The starting design was an antibody Fv that sat across several loops and neighbouring strands of a lipocalin-like domain-containing protein from Bacteroidota.

Target sequence: MKKFLLTALIVFASTAGYAQKIDVDKDSGLITVDGRSYAKLIKENAPGQLGINKNFTITNLAGDELLYFVFTQEPERNRMGYETGKILTYYTLNFINSGGTGRRNGTMRAGGAAKLVAKNKLIVDGQIDPAAEKKFLLKYRNR

Starting design: VH: EVQLVESGGGLVKPGGSLKLSCTASGFTSNDGHESWVRQTPEKRLEWVAFINDEGDDKYYPDTVKGRFTISRDNAENTLYLQMSSLKSEDTAIYYCARYHGFVLAYWGLGTTLTVSS VL: DIQMTQSPSSLSASLGGRVTITCKASQDIGIYLAWYQHKPGKGPRLLIHYASILAPGIPSRFSGSGSGRDYSFSISNLEPEDVATYYCLQQWYTLSFGAGTKLELK

The two are predicted to dock like this:
Amino acid sequence: MKKFLLTALIVFASTAGYAQKIDVDKDSGLITVDGRSYAKLIKENAPGQLGINKNFTITNLAGDELLYFVFTQEPERNRMGYETGKILTYYTLNFINSGGTGRRNGTMRAGGAAKLVAKNKLIVDGQIDPAAEKKFLLKYRNR
Amino acid sequence: EVQLVESGGGLVKPGGSLKLSCTASGFTSNDGHESWVRQTPEKRLEWVAFINDEGDDKYYPDTVKGRFTISRDNAENTLYLQMSSLKSEDTAIYYCARYHGFVLAYWGLGTTLTVSS
Amino acid sequence: DIQMTQSPSSLSASLGGRVTITCKASQDIGIYLAWYQHKPGKGPRLLIHYASILAPGIPSRFSGSGSGRDYSFSISNLEPEDVATYYCLQQWYTLSFGAGTKLELK
Repeated sequence: MKKFLLTALIVFASTAGYAQKIDVDKDSGLITVDGRSYAKLIKENAPGQLGINKNFTITNLAGDELLYFVFTQEPERNRMGYETGKILTYYTLNFINSGGTGRRNGTMRAGGAAKLVAKNKLIVDGQIDPAAEKKFLLKYRNR
Repeated sequence: EVQLVESGGGLVKPGGSLKLSCTASGFTSNDGHESWVRQTPEKRLEWVAFINDEGDDKYYPDTVKGRFTISRDNAENTLYLQMSSLKSEDTAIYYCARYHGFVLAYWGLGTTLTVSS
Repeated sequence: DIQMTQSPSSLSASLGGRVTITCKASQDIGIYLAWYQHKPGKGPRLLIHYASILAPGIPSRFSGSGSGRDYSFSISNLEPEDVATYYCLQQWYTLSFGAGTKLELK
């Protein structure tokens, strides 16, 4: 695999109260943080529902897949197992290398997915940071 | 109150072109997913175009692909359908429709296109 | 393309009665089935989405059920304003409507 200028992947320092500018290029999927290349996002239609719902794949700059955002809907069930008449909508997050899974309720666009990854500092030197993943999954539990 | 209003329908000869517009009002945002759906003289409902909220995904059935183009102006809260190479089979009432979440929830009153020699 | 077979094409029923309309999909569409009411001069009105969930403001005398390929829609305690044509819509991939059911009162 060809190495990109991985020095641009140096972990940015995020301090409390500092607002980072996180952007996703529509054509390339490049995620930038304060203008610096951070990662890439691939947007694909989720199965069903015509182009309304998207799955996202987060890669490093070299194109290695790191994290899936999988659009998920299911009937809500009460503690007795009966359907409540509501539909739960969320993203299931799958960390590819660790097998870790998380859940983020509601819908999001590509920009939201990018912000979630960058603000939580999930990627360091082209890989998921294990400490950041652990902290992230405590907040975004898949249960 | 939310409202969708179509305009631009009329009488066109086969092979002609026409552009439909749909103006939305009363919605909390200007960037919902939208579709055009038509009702034929036989009272069938047929989907003819889809555009996502950002305007970067567009889909069409094979019956209109290459002849119809959906577009949107989110600043003006307006949806368009550019139709060309019109056929008699395109005669219908055309509705714009807007999604609430994952379902077509809001519909206009329709505008009529007649394609006749 | 996903074909929706809607039955019956028309029906006639008495005030206060109950009617049932069915749609069958040519493939599994899961919960992605909606029901619409359509009256001349108006746009279609969403009644049921996700096969069984009433849209906001829709009375509970309207109901829907089904999953997979087979779906049913019922109206109980029929009222004069229920005279309309009813359509199912699949939203699994592309959009396909049933042919419609014209409801008339006896």

Binder residues are marked HC (heavy chain) or LC (light chain) and numbered sequentially along each chain; unmarked residues belong to the target. Every structure, and every gain, loss or neutral effect described here, was a computational estimate rather than a measurement.

Both chains gathered around the target loop from P47 to N53. HC H33, HC F50, HC Y99 and HC F102 surrounded I52, while LC CDR3 hydrogen-bonded to the loop's backbone. On one flank, aspartates in HC CDR2 paired with K43, K54 and R109; on the other, LC CDR2 lay against Q73, G85 and I87.

Round 1 tested HC Y59N in CDR2, where the tyrosine hydrogen-bonded to N45 and rested on L50 and G51. The replacement was predicted to be harmless but no improvement, so the starting design remained the reference, the best design so far. Asparagine only grazed L50, suggesting that the tyrosine's contacts were dispensable.

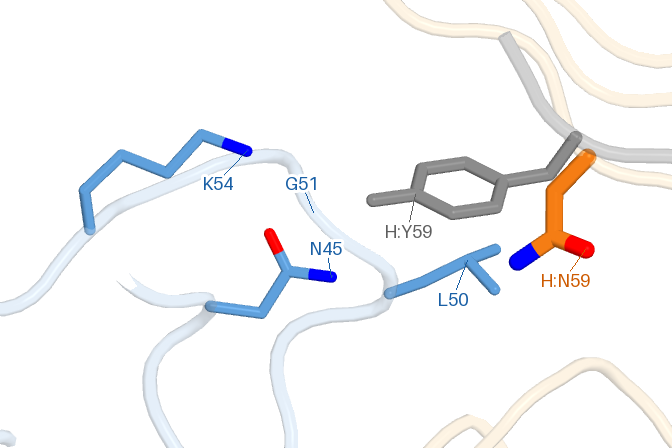
HC Y59N near N45, L50, G51 and K54, with the old side chain in gray, the new one in orange and target residues in blue. The close-ups each come from a single predicted structure, whose polar contacts are dashed; only those that persist from model to model count as bonds in the text.

Round 2 combined HC F102R, LC I53F and LC Y93E. The CDR3 residue HC F102 had contacted Q49, I52, N53, F71, Q73, T89 and T107, LC I53 had met G85 and I87, and LC Y93 had brushed Q49. Predicted to be advantageous, the trio entered the reference. Arginine kept much of the packing and added hydrogen bonds with Q49, N53 and the I52 backbone. LC F53 also reached K86, while LC E93 only skimmed L50. A long side chain with a polar tip plausibly suited the mixed surface around HC 102, although no replacement could be credited alone.

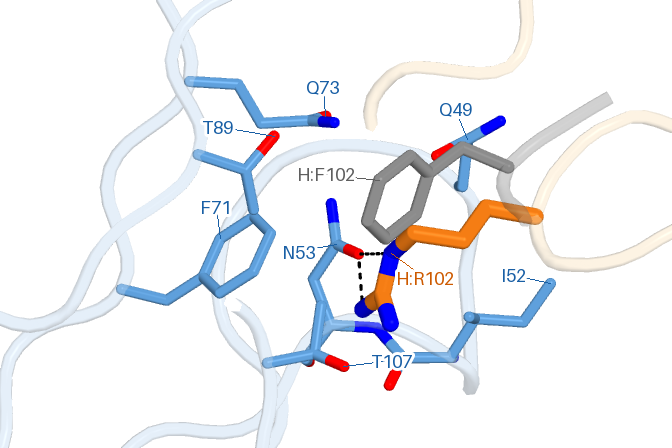
HC F102R among Q49, I52, N53, F71, Q73, T89 and T107.

In round 3, LC Y50H and LC F53D altered CDR2, where the tyrosine hydrogen-bonded to Q73 and touched I87, and the phenylalanine covered G85, K86 and I87. The pair was predicted to be harmful and was dropped. Histidine still met I87 but lost the hydrogen bond, and aspartate scarcely reached its neighbours. Either the missing bond or the exchange of a broad ring for a small charged group could have been responsible.

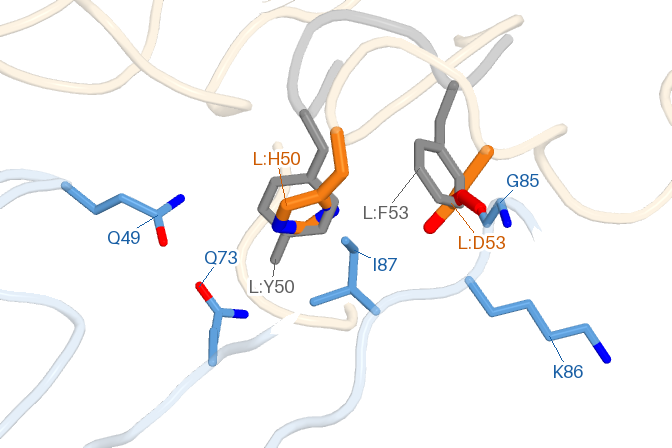
LC Y50H and LC F53D beside Q49, Q73, G85, K86 and I87.

Round 4 introduced HC D31E, lengthening a CDR1 side chain that formed a salt bridge with R109 in the reference. This was predicted to be tolerated, without benefit, and aspartate stayed. Glutamate made no lasting target contact, so that bridge seemed to contribute little in this setting.

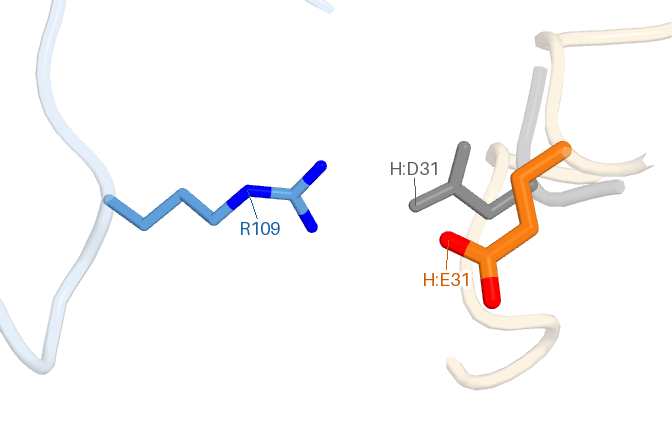
HC D31E beside R109.

HC Y99F, in round 5, removed the hydroxyl from a CDR3 ring resting on I52. The replacement was predicted to be damaging and was not kept. Phenylalanine still touched I52, but HC R102 lost its contact with F71. The hydroxyl may have helped position the CDR, though it had no evident target partner.

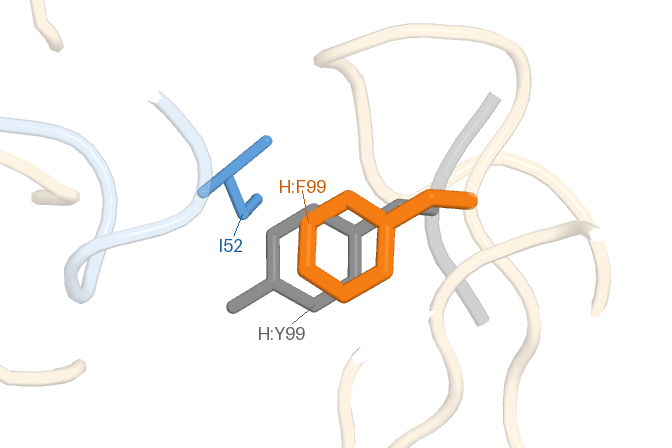
HC Y99F next to I52.

Round 6 paired LC Q91E with LC W92Y in CDR3. The old residues made backbone hydrogen bonds with Q49 and G48, respectively, and the tryptophan also leaned on P47. Together the replacements were predicted to be helpful, and both were carried forward. Those contacts survived, and LC E91 and LC Y50 now pressed against Q49, although HC D56 lost its bridge to K43. A closer fit around Q49 was a possible explanation, but the effects of the two replacements were not separated.

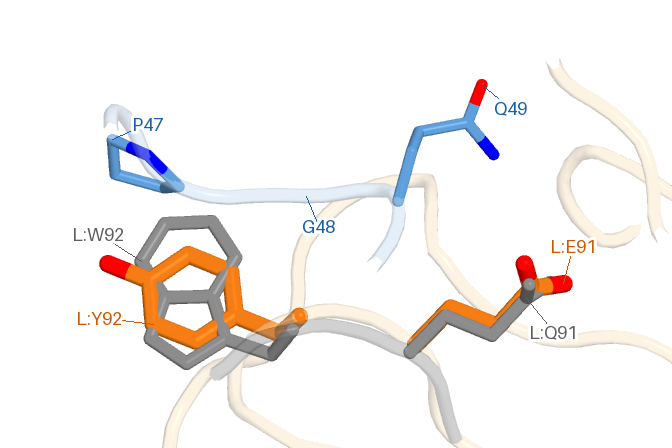
LC Q91E and LC W92Y along P47, G48 and Q49.

In round 7, HC R102G removed the side chain that lay against I52, F71 and T107 and hydrogen-bonded to N53 and the I52 backbone. This was predicted to be severely damaging, so arginine remained. Glycine preserved only the backbone hydrogen bond to Q49, and LC Y50 no longer packed against that residue. The arginine side chain thus appeared to be a major support of the interface, though glycine's flexibility may have added to the cost.

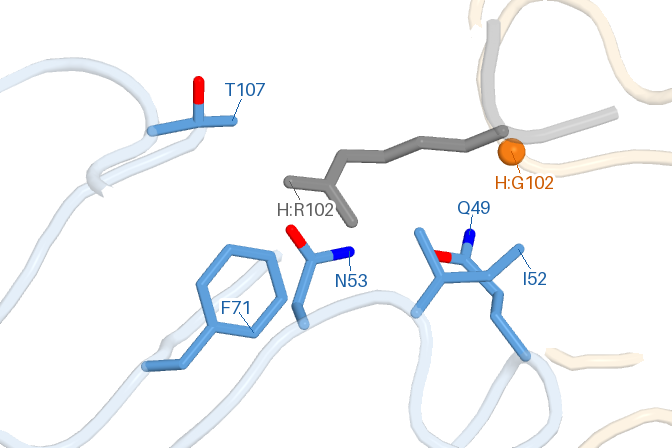
HC R102G with Q49, I52, N53, F71 and T107.

Round 8 made the replacement HC H33L at a CDR1 position touching I52. It was predicted to be very harmful and was discarded. The antibody could not be placed reliably on the target, leaving no new contacts to interpret. Histidine's flat shape or polar nitrogens may have supplied something that hydrophobicity alone could not.

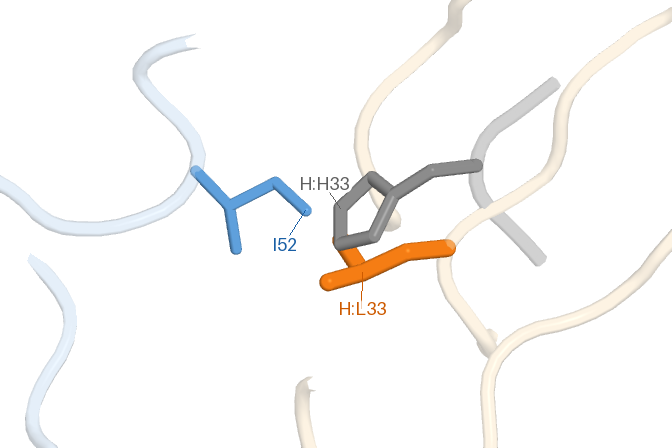
HC H33L next to I52.

Round 9 brought together HC Y99E, LC I31F and LC F53K. The tyrosine had contacted I52, the CDR1 isoleucine P75 and I87, and the phenylalanine G85 through I87. The combination was predicted to be highly damaging, and the reference stood. No dependable binding arrangement emerged. Charges in place of aromatic rings could have spoiled packing, or the larger residue at LC 31 could have caused crowding, but the cause remained unresolved.

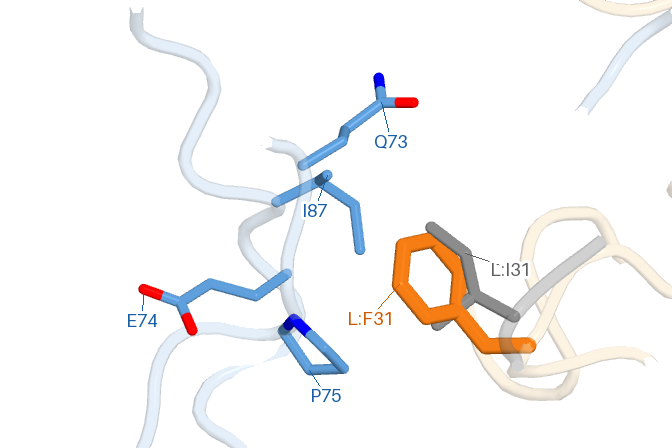
LC I31F near Q73, E74, P75 and I87.

In round 10, HC Y99W enlarged the ring against I52, while LC Y92S changed a residue that touched P47 and bonded to the G48 backbone. Predicted to be harmful, the pair was set aside. Tryptophan still met I52 and serine kept the backbone bond, but the P47 contact vanished and LC Y50 let go of Q49, even as HC D56 regained K43. Uncovering P47 and adding bulk beside I52 were both plausible costs.

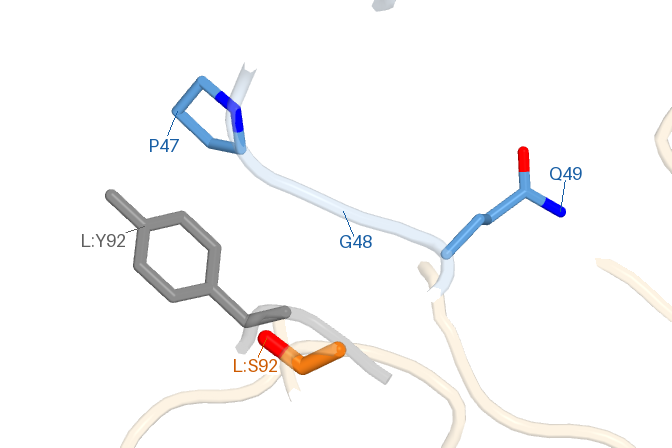
LC Y92S along P47, G48 and Q49.

Round 11 joined HC H33F, LC E91Y and LC L95I. The histidine had rested on I52, the glutamate had held Q49 through packing and a backbone hydrogen bond, and the leucine had only brushed L50. This set was predicted to be strongly damaging and was not adopted. Phenylalanine retained I52 and isoleucine settled against L50, but LC Y91 made no stable contact. Although LC Y92 picked up a backbone bond with Q49, HC R102 lost its hydrogen bonds to Q49 and I52 and its contact with T107. The grip on the central loop seemed disturbed, with no single replacement clearly at fault.

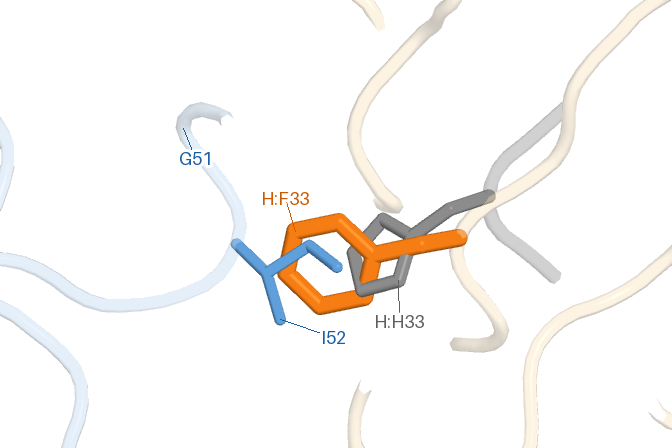
HC H33F beside G51 and I52.

HC G32A, in round 12, added a methyl group at a CDR1 position with no persistent target contact. The replacement was predicted to be advantageous and joined the reference. Alanine did not engage the target either, yet salt bridges appeared from HC D31 to R109 and from HC E54 and HC D56 to K43. Meanwhile, HC W47 and HC F50 released L50, and LC Y50 lost a hydrogen bond to Q49. The effect was probably indirect, perhaps a stiffening of CDR1 that favoured the nearby charge pairs.

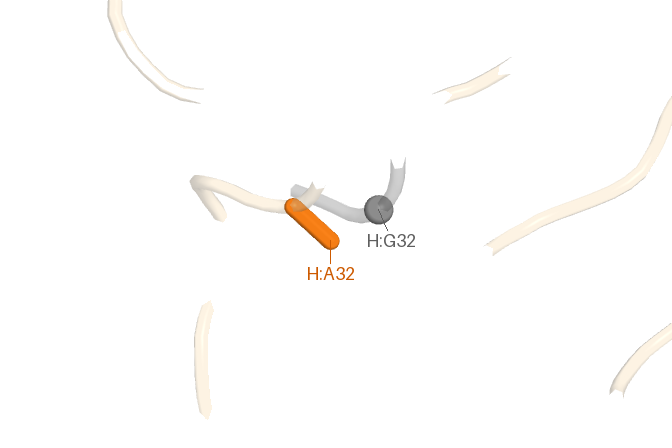
HC G32A, with no target residue close enough to be drawn.

Round 13 tested LC I31L, shifting the branch point of a side chain that touched Q73, P75 and I87. This was predicted to be helpful, and leucine was retained. It contacted only P75, but LC Y50 gained packing against E74 and P75 and moved its hydrogen bond to the Q73 backbone. Hydrogen bonds from LC Y32 to Q73 and from HC R102 to I52 were lost. The benefit may therefore have come from letting LC Y50 settle differently.

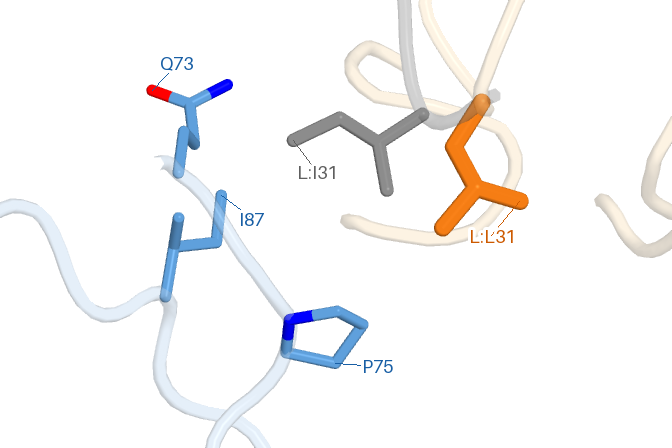
LC I31L near Q73, P75 and I87.

Round 14 combined HC D31L, HC Y59F and LC F53L. The aspartate had paired with R109, the tyrosine had bonded to N45 and touched L50, and the phenylalanine had spanned P75, G85, K86 and I87. The set was predicted to be very harmful and was rejected. HC L31 lost R109, which formed a bridge with HC E54; HC F59 lay on L50 and G51 without bonding to N45; and LC L53 kept only G85 and I87. LC Y32 and LC Y92 also lost contacts with the central loop. Earlier tolerance at HC 31 and HC 59 cast suspicion on the missing LC 53 ring, but those rounds had involved different replacements and references.

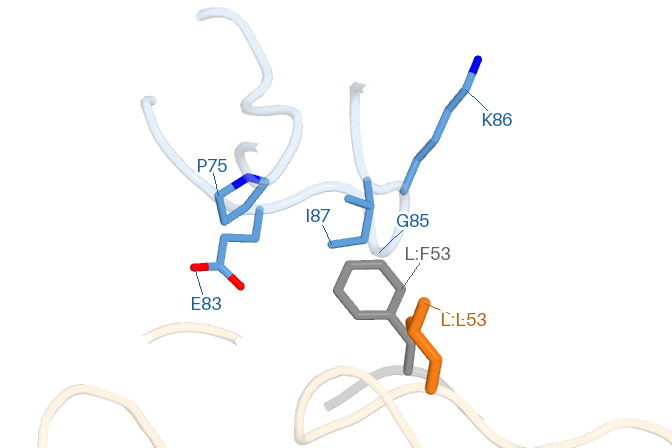
LC F53L with P75, E83, G85, K86 and I87.

The best design overall came from round 13 and was predicted to be far better than the start. It carried HC G32A, HC F102R, LC I31L, LC I53F, LC Q91E, LC W92Y and LC Y93E.

Final design: VH: EVQLVESGGGLVKPGGSLKLSCTASGFTSNDAHESWVRQTPEKRLEWVAFINDEGDDKYYPDTVKGRFTISRDNAENTLYLQMSSLKSEDTAIYYCARYHGRVLAYWGLGTTLTVSS VL: DIQMTQSPSSLSASLGGRVTITCKASQDIGLYLAWYQHKPGKGPRLLIHYASFLAPGIPSRFSGSGSGRDYSFSISNLEPEDVATYYCLQEYETLSFGAGTKLELK

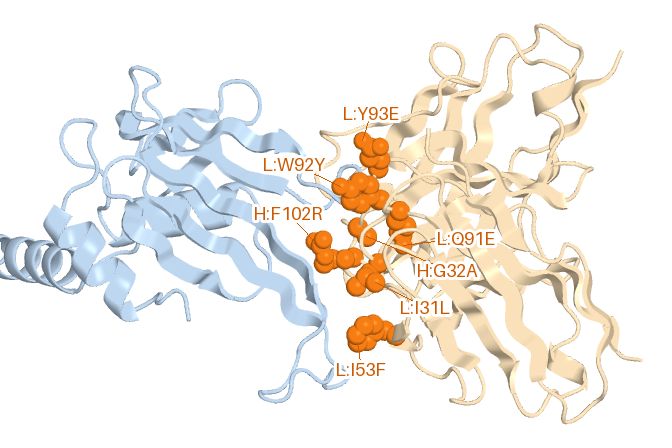
The final complex, with the target in pale blue, the binder in pale orange and side chains differing from the start as orange spheres.

Taken together, the predictions favoured a binder that enclosed the P47 to N53 loop with both packing and hydrogen bonds. Around I52, this meant the long, polar-tipped arginine at HC 102 and polar rings, histidine at HC 33 and tyrosine at HC 99. Single replacements also supported alanine over glycine at HC 32 and leucine over isoleucine at LC 31, beside P75. With less certainty, since they changed only in groups, the predictions favoured tyrosine at LC 50 and phenylalanine at LC 53 over P75 and I87, and glutamate at LC 91 and tyrosine at LC 92 along the central loop's backbone. Acidic HC residues complemented K43, K54 and R109, although individual polar contacts at HC 31 and HC 59 appeared expendable. The predictions disfavoured removing the HC 102 side chain, making HC 33 or HC 99 purely nonpolar, and combinations that traded the contacting aromatic rings for smaller or charged side chains at HC 99, LC 53 or LC 92.